Side-chain edits in a minibinder against a DUF6678 family protein

The surface this binder covered was mostly a long loop, where aromatic rings and a proline sat among acidic side chains, together with a helical patch near the N-terminus. It belonged to a DUF6678 family protein from Bacteroidota. All structures and outcomes here were computed, and none was measured.

Target, possibly one domain of the protein: MNFERPVKIDQIDLFIKDRFSSSFMNNAKWEKLIDTITYSIEKTYIRYKLIYSDKIYDTYLYGTSDYKPFFEEPIFYKEVEWIEFPKEYKIQDKKYIHGNLIKGAQKTIFQNINDIEKIINEMGQFLIENNNSCLKLIAYR

Starting binder, 82 residues: QLKLKPIKDEDAREMLRRMIRFLERIIYLMKKGDEEDKEELERLKERFKKYAKRFFGEDDVKIDIKEAEKFKKEFKEKLKKQ

The predicted pose of the binder on its target:
């Protein structure tokens, strides 16, 4: 079941308390995770889910302020239910010709999720699951 | 109807720090005035507007150098208070 994202920000804590029994992240752990990954790997693609719905979002992890995760939308770390690092993902070029959108060829990009898992395990205790196609990091259960 | 509770100090401080970073870059790019930076500048303005809407409920924030400097000063002052 999908819930609307609360307009009032203080309702977020109530939503979390109502829906989940365990929390595995806090702001300090998120900051350390992002900083360490972006220091170690120039560019990392993630998918993520917010606590409110089954919608899957995606973004890149970069070390610059322009591409920091969760900064493109005003998302609090506590709103993130999980992130995942897929072993591969696809991108598509887009062009405009005479005002019409023309979609280009798809490209497949690979990431070394075992290296990412090693980096995460060296940082501390995280709840992660690796099925060899995707590495998932869980914030709530 | 649930009453609005204030954001935890750590969450509010993080959002203000992000907004200050966006403003610092926006001011720099506006003063520099290069055409090659226009796409980045508009993206940063849109991001700041989304934050202002979420954090303060402001729907139509005007962003020129004068207003951006004013916001930055105000946000830095709020960060000095605990």
């Amino acid at each position: 079941m999908n819930f609307e994202r609360p307009v009032k920000i203080d309702q977020i804590d109530l939503f979390i308390k109502d829906r989940f029994s365990s929390s595995f992240m806090n702001n300090a752990k998120w900051e350390k995770l992002i900083d360490t990954i972006t220091y170690s790997i120039e560019k990392t693609y993630i998918r993520y889910k917010l606590i409110y719905s089954d919608k899957i979002y995606d973004t890149y992890l970069y070390g610059t302020s322009d591409y920091k995760p969760f900064f493109e939308e005003p998302i609090f770390y506590k709103e993130v239910e999980w992130i995942e690092f897929p072993k591969e993902y696809k991108i598509q070029d887009k062009k405009y010709i005479h005002g019409n959108l023309i979609k280009g060829a798809q490209k497949t990009i690979f990431q070394n999720i075992n290296d990412i898992e090693k980096i995460i395990n060296e940082m501390g205790q995280f709840l992660i699951e690796n099925n060899n196609s995707c590495l998932k990091l869980i914030a709530y259960r | 109807q649930l009453k609005l509770k204030p954001i935890k100090d750590e969450d509010a401080r993080e959002m203000l720090r992000r907004m200050i970073r966006f403003l610092e870059r926006i001011i720099y790019l506006m003063k520099k005035g290069d055409e090659e930076d226009k796409e980045e500048l508009e993206r940063l303005k849109e991001r700041f507007k989304k934050y202002a809407k979420r954090f303060f409920g402001e729907d139509d924030v005007k962003i020129d150098i004068k207003e951006a400097e004013k916001f930055k000063k105000e946000f830095k002052e709020k960060l000095k208070k605990q």

The binder faced the target with an N-terminal loop and two helices. Each mutant was made from the best design so far, called the baseline. Target residues are marked as such, and all others are the binder's.

1. With alanine in place of Tyr51 in helix 2, predicted binding was worse than the baseline's. The tyrosine had rested against target Phe71, Glu73 and Pro74 and hydrogen-bonded to the backbone of that phenylalanine. A methyl group could hardly replace both ring and hydroxyl, and the mutant could not be placed reliably on the target.

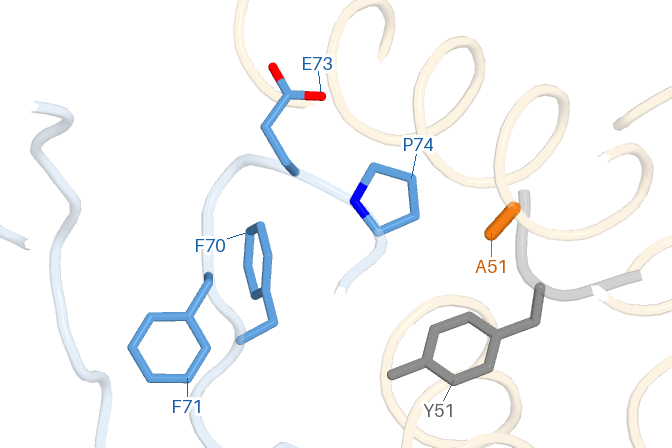
Alanine in place of Tyr51, with the old side chain gray, the new one orange, and target Phe70, Phe71, Glu73 and Pro74 blue. Dashes in these pictures mark polar contacts in a single prediction; the text follows the consensus of the predictions, so the two can differ.

2. Histidine in place of Leu4 and glutamate in place of both Lys5 and Asp11 weakened predicted binding. The two loop residues had made no consistent contact, whereas Asp11 in helix 1 had touched target Phe76 and paired with target Lys78. That made position 11 the natural suspect, but the edit was not isolated and the mutant's placement was uncertain.

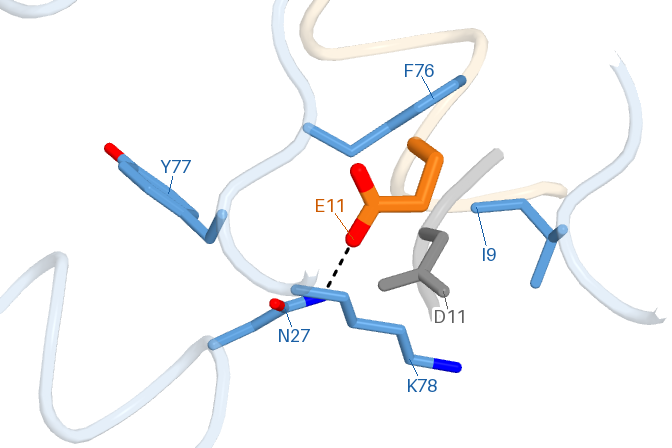
Glutamate in place of Asp11, near target Asn27, Phe76 and Lys78.

3. Versus the baseline, the mutant with lysine in place of Tyr28 was predicted to be the stronger binder. The helix 1 tyrosine had lacked a regular partner, while lysine formed a salt bridge with target Asp66, suggesting that a positive charge suited this acidic spot. Arg18 and Phe22 also shifted their packing from target Phe71 to target Tyr77 and Tyr67, respectively. The edit was kept.

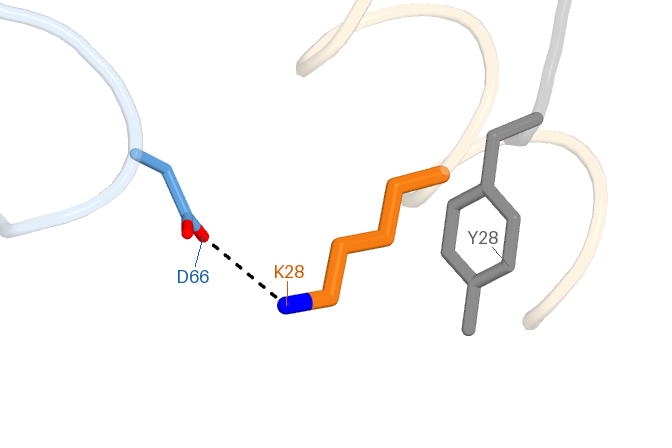
Lysine in place of Tyr28, near target Asp66.

4. With histidine in place of Arg43 in helix 2, modelled binding was far worse than the baseline's. Arginine had formed a salt bridge with target Glu72, but the shorter, mostly neutral histidine only grazed target Tyr67. Farther along the helix, Arg54 lost packing and a hydrogen bond, so the disturbance apparently spread.

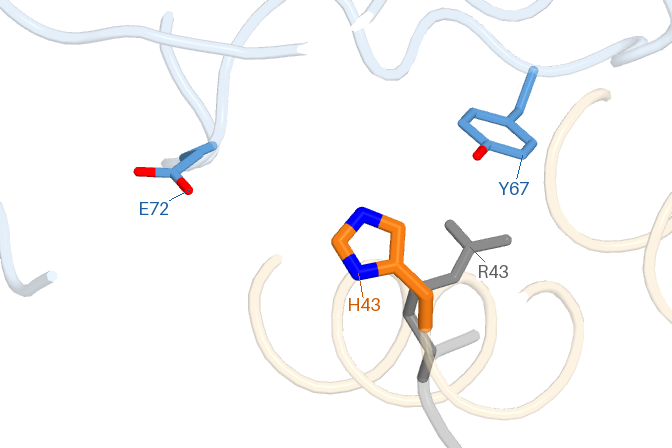
Histidine in place of Arg43, near target Tyr67 and Glu72.

5. Methionine in place of Ile7 strengthened predicted binding. Both side chains at this loop position lay against target Ile9 and Phe76, so the flexible, unbranched methionine may simply have fitted that nonpolar patch better. Lys5 also gained contact with target Ile9, although some contacts elsewhere went, including the Arg43 salt bridge. This became the baseline.

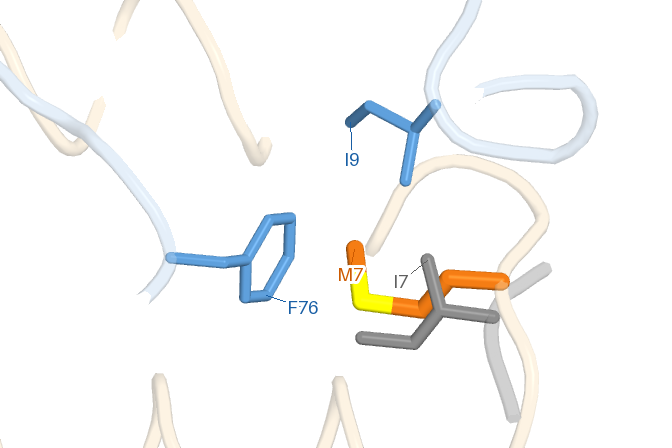
Methionine in place of Ile7, near target Ile9 and Phe76.

6. Against that baseline, the mutant with alanine in place of Lys50 was expected to bind about equally well. This helix 2 position lost its salt bridge to target Glu73 but still touched target Pro74. The charge pair probably added little, as is common when water competes for the charges. Lysine stayed.

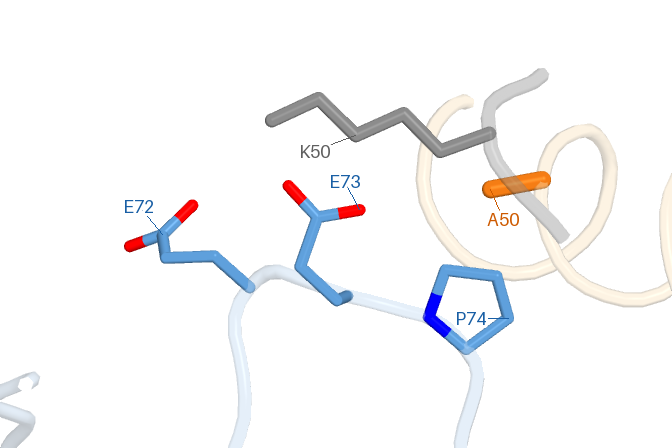
Alanine in place of Lys50, near target Glu72, Glu73 and Pro74.

7. With glycine in place of Glu14, aspartate in place of Arg21 and leucine in place of Arg54, computed binding fell below the baseline's. In helix 1, position 14 lost contact with target Asn27, Phe76 and Tyr77, and position 21 no longer brushed target Glu31. In helix 2, leucine still met target Pro74 but lacked arginine's hydrogen bond to that backbone and its salt bridge to target Glu79. Any of these losses, or glycine's tendency to loosen helices, could have contributed.

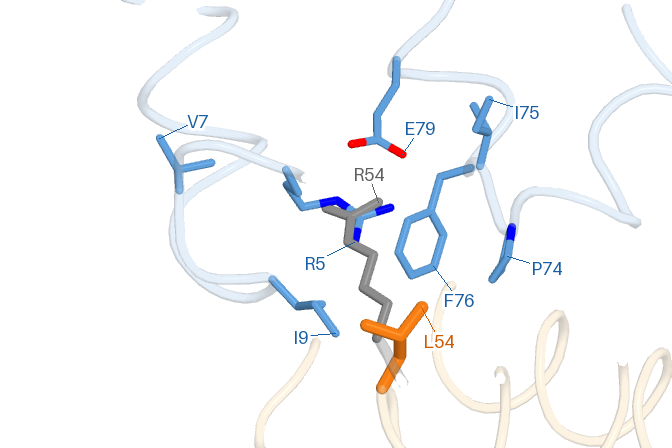
Leucine in place of Arg54, near target Arg5, Pro74 and Glu79.

8. Tryptophan in place of Met7 greatly weakened predicted binding. Methionine's packing against target Ile9 and Phe76 vanished, and the indole found no lasting contact. Neighbouring Lys8 also lost its salt bridge to target Asp13. Since isoleucine and methionine had both been accommodated, the rigid double ring was probably too bulky.

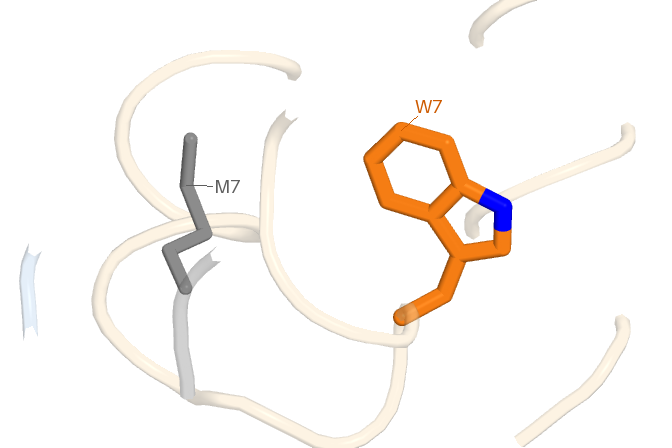
Tryptophan in place of Met7, with the old binder laid onto the new pose.

9. Compared with the baseline, the mutant with glutamate in place of Lys5 and glycine in place of Lys28 was modelled as the weaker binder. Loop position 5 now only skimmed target Ile9, and helix position 28 lost its salt bridge to target Asp66. The result fitted a useful role for Lys28, but the two effects could not be separated.

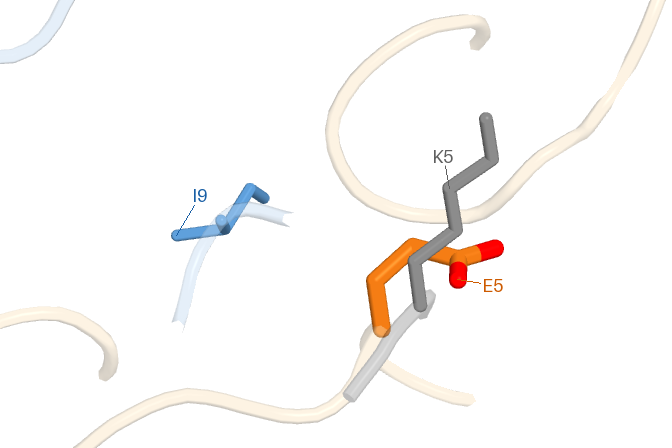
Glutamate in place of Lys5, near target Ile9.

10. With isoleucine in place of Met15, lysine in place of Arg17 and methionine in place of Phe22, all in helix 1, predicted binding was better than the baseline's. Position 15 stayed against target Phe76, and position 17 had no stable partner before or after. Met22 reached target Tyr67 and Phe70, whereas the phenylalanine had by then lost steady contact. That nonpolar packing was a plausible cause, though untested alone. All three edits were carried forward.

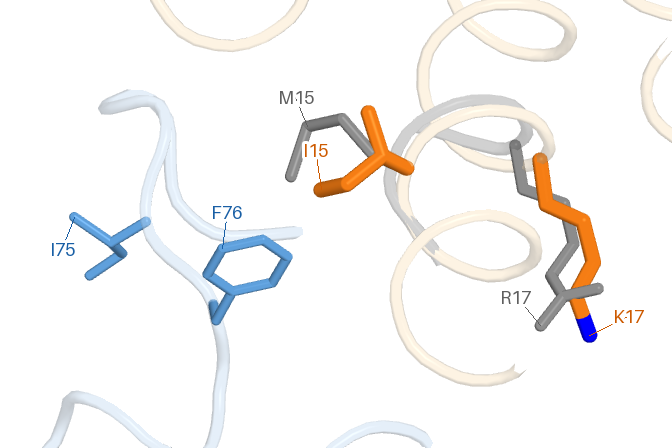
Isoleucine in place of Met15 and lysine in place of Arg17, with target Ile75 and Phe76.

11. Isoleucine in place of Tyr51 weakened modelled binding. Tyrosine had covered target Phe70, Glu73 and Pro74 and hydrogen-bonded to the target backbone at Phe71 and Glu73. Isoleucine retained only the proline contact. Together with the alanine mutant, this suggested that an aliphatic side chain was not enough, though neither mutant distinguished the ring's role from the hydroxyl's.

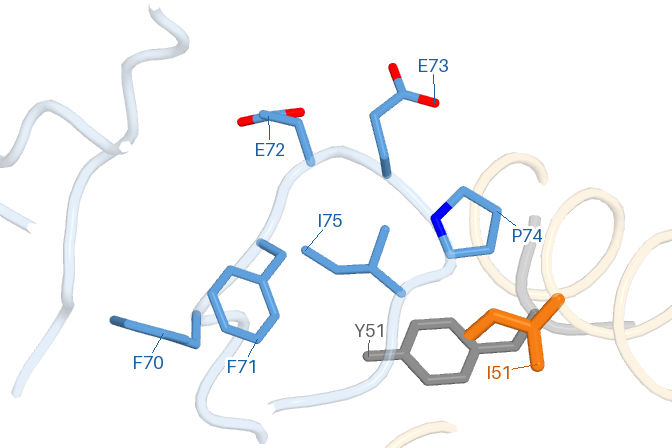
Isoleucine in place of Tyr51, beside the target loop from Phe70 to Ile75.

12. Versus the baseline, the mutant with tyrosine in place of Arg47 was predicted to be about as good a binder. Arginine, in helix 2, had hydrogen-bonded to target Tyr67 and leaned on target Phe70 and Glu72. Tyrosine kept only the last contact, so the others seemed dispensable. The edit was not adopted.

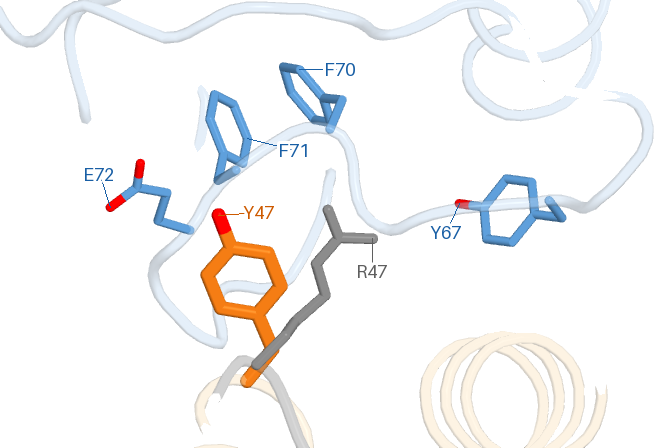
Tyrosine in place of Arg47, near target Tyr67, Phe70 and Glu72.

13. With valine in place of Pro6 and histidine in place of Arg18, computed binding was on par with the baseline's. Loop position 6 remained marginal to the interface. In helix 1, histidine preserved the packing against target Phe70 and Tyr77 but lost the hydrogen bond to the backbone of target Ile75. A regained salt bridge between Arg47 and target Glu72 may have compensated. Neither edit was kept.

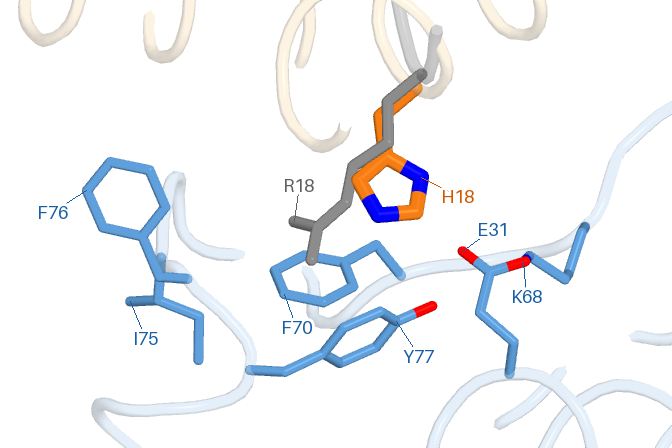
Histidine in place of Arg18, near target Phe70, Ile75 and Tyr77.

14. Lysine in place of Arg54 weakened predicted binding. Lysine still touched target Pro74, but lost the hydrogen bond to its backbone, the salt bridge to target Glu79 and the packing against target Arg5. Charge alone was apparently insufficient. Arginine's longer reach and flat guanidinium group probably let it serve several partners at once, even beside another positive charge.

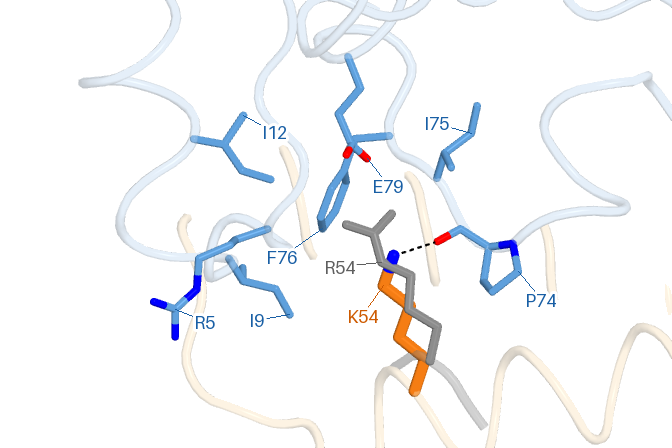
Lysine in place of Arg54, near target Arg5, Pro74 and Glu79.

15. Relative to the baseline, the mutant with serine in place of Glu14 and alanine in place of Arg47 was expected to bind more strongly. Glu14 had lain against target Tyr77 but close to the like charge of target Glu31, while serine only brushed target Asn27 and Tyr77. Alanine, like tyrosine earlier, kept just the contact with target Glu72. Glu10 and Asp11 gained hydrogen bonds to target Asn27. Relief of repulsion may have let helix 1 settle, but neither edit was tested alone. Both were kept.

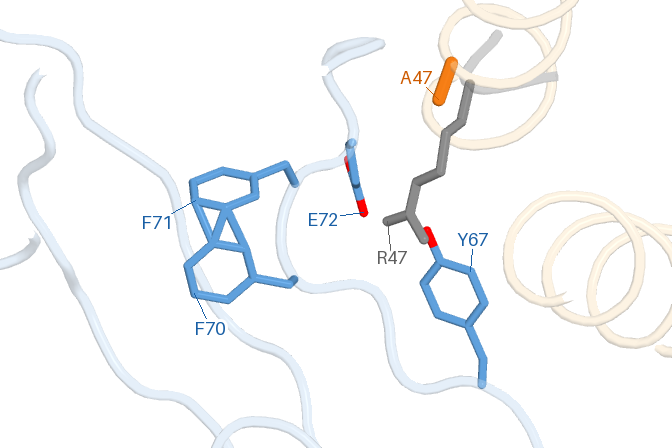
Alanine in place of Arg47, near target Tyr67, Phe70 and Glu72.

16. With glycine in place of Phe55, predicted binding was far worse than the baseline's. The ring had covered target Pro74, Ile75 and Phe76, and glycine held none of them. Lys5 also came away from target Ile9. Uncovering this nonpolar patch probably drove the loss, perhaps along with a less stable helix 2.

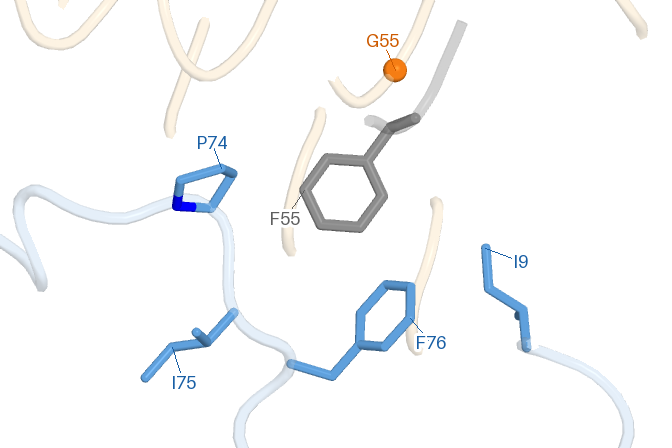
Glycine in place of Phe55, near target Ile9, Pro74, Ile75 and Phe76.

The best design was mutant 15, which had a confidently modelled interface and was predicted to bind far better than the start. Its new residues were Met7, Ser14, Ile15, Lys17, Met22, Lys28 and Ala47.

Final sequence: QLKLKPMKDEDARSILKRMIRMLERIIKLMKKGDEEDKEELERLKEAFKKYAKRFFGEDDVKIDIKEAEKFKKEFKEKLKKQ

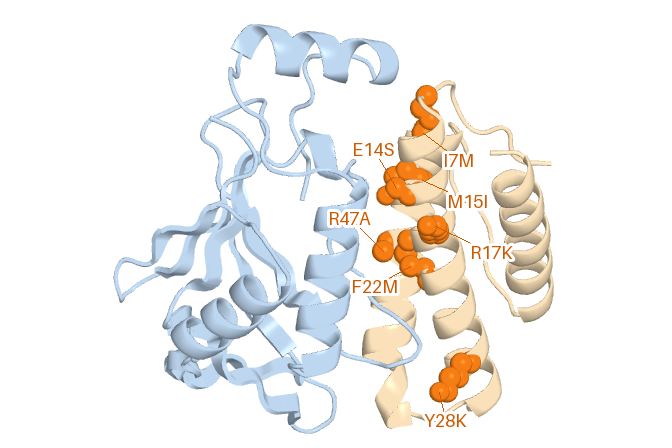
The final complex, with the target pale blue, the binder pale orange and the side chains that differ from the start as orange spheres.

Overall, the predictions favored aromatic side chains at Tyr51 and Phe55 over the target loop from Phe71 to Phe76, with flexible, nonpolar Met7 also against target Phe76. Around that core they favored long basic side chains facing acids: Lys28 at target Asp66, Arg43 at target Glu72 and Arg54 at target Glu79. Positions 47 and 50 tolerated loss of charge. Support for a small neutral residue at 14, methionine at 22 and retaining Asp11 came only from combined edits. The predictions argued against removing the ring at 51 or 55, putting tryptophan at 7, and replacing arginine with histidine at 43 or even lysine at 54.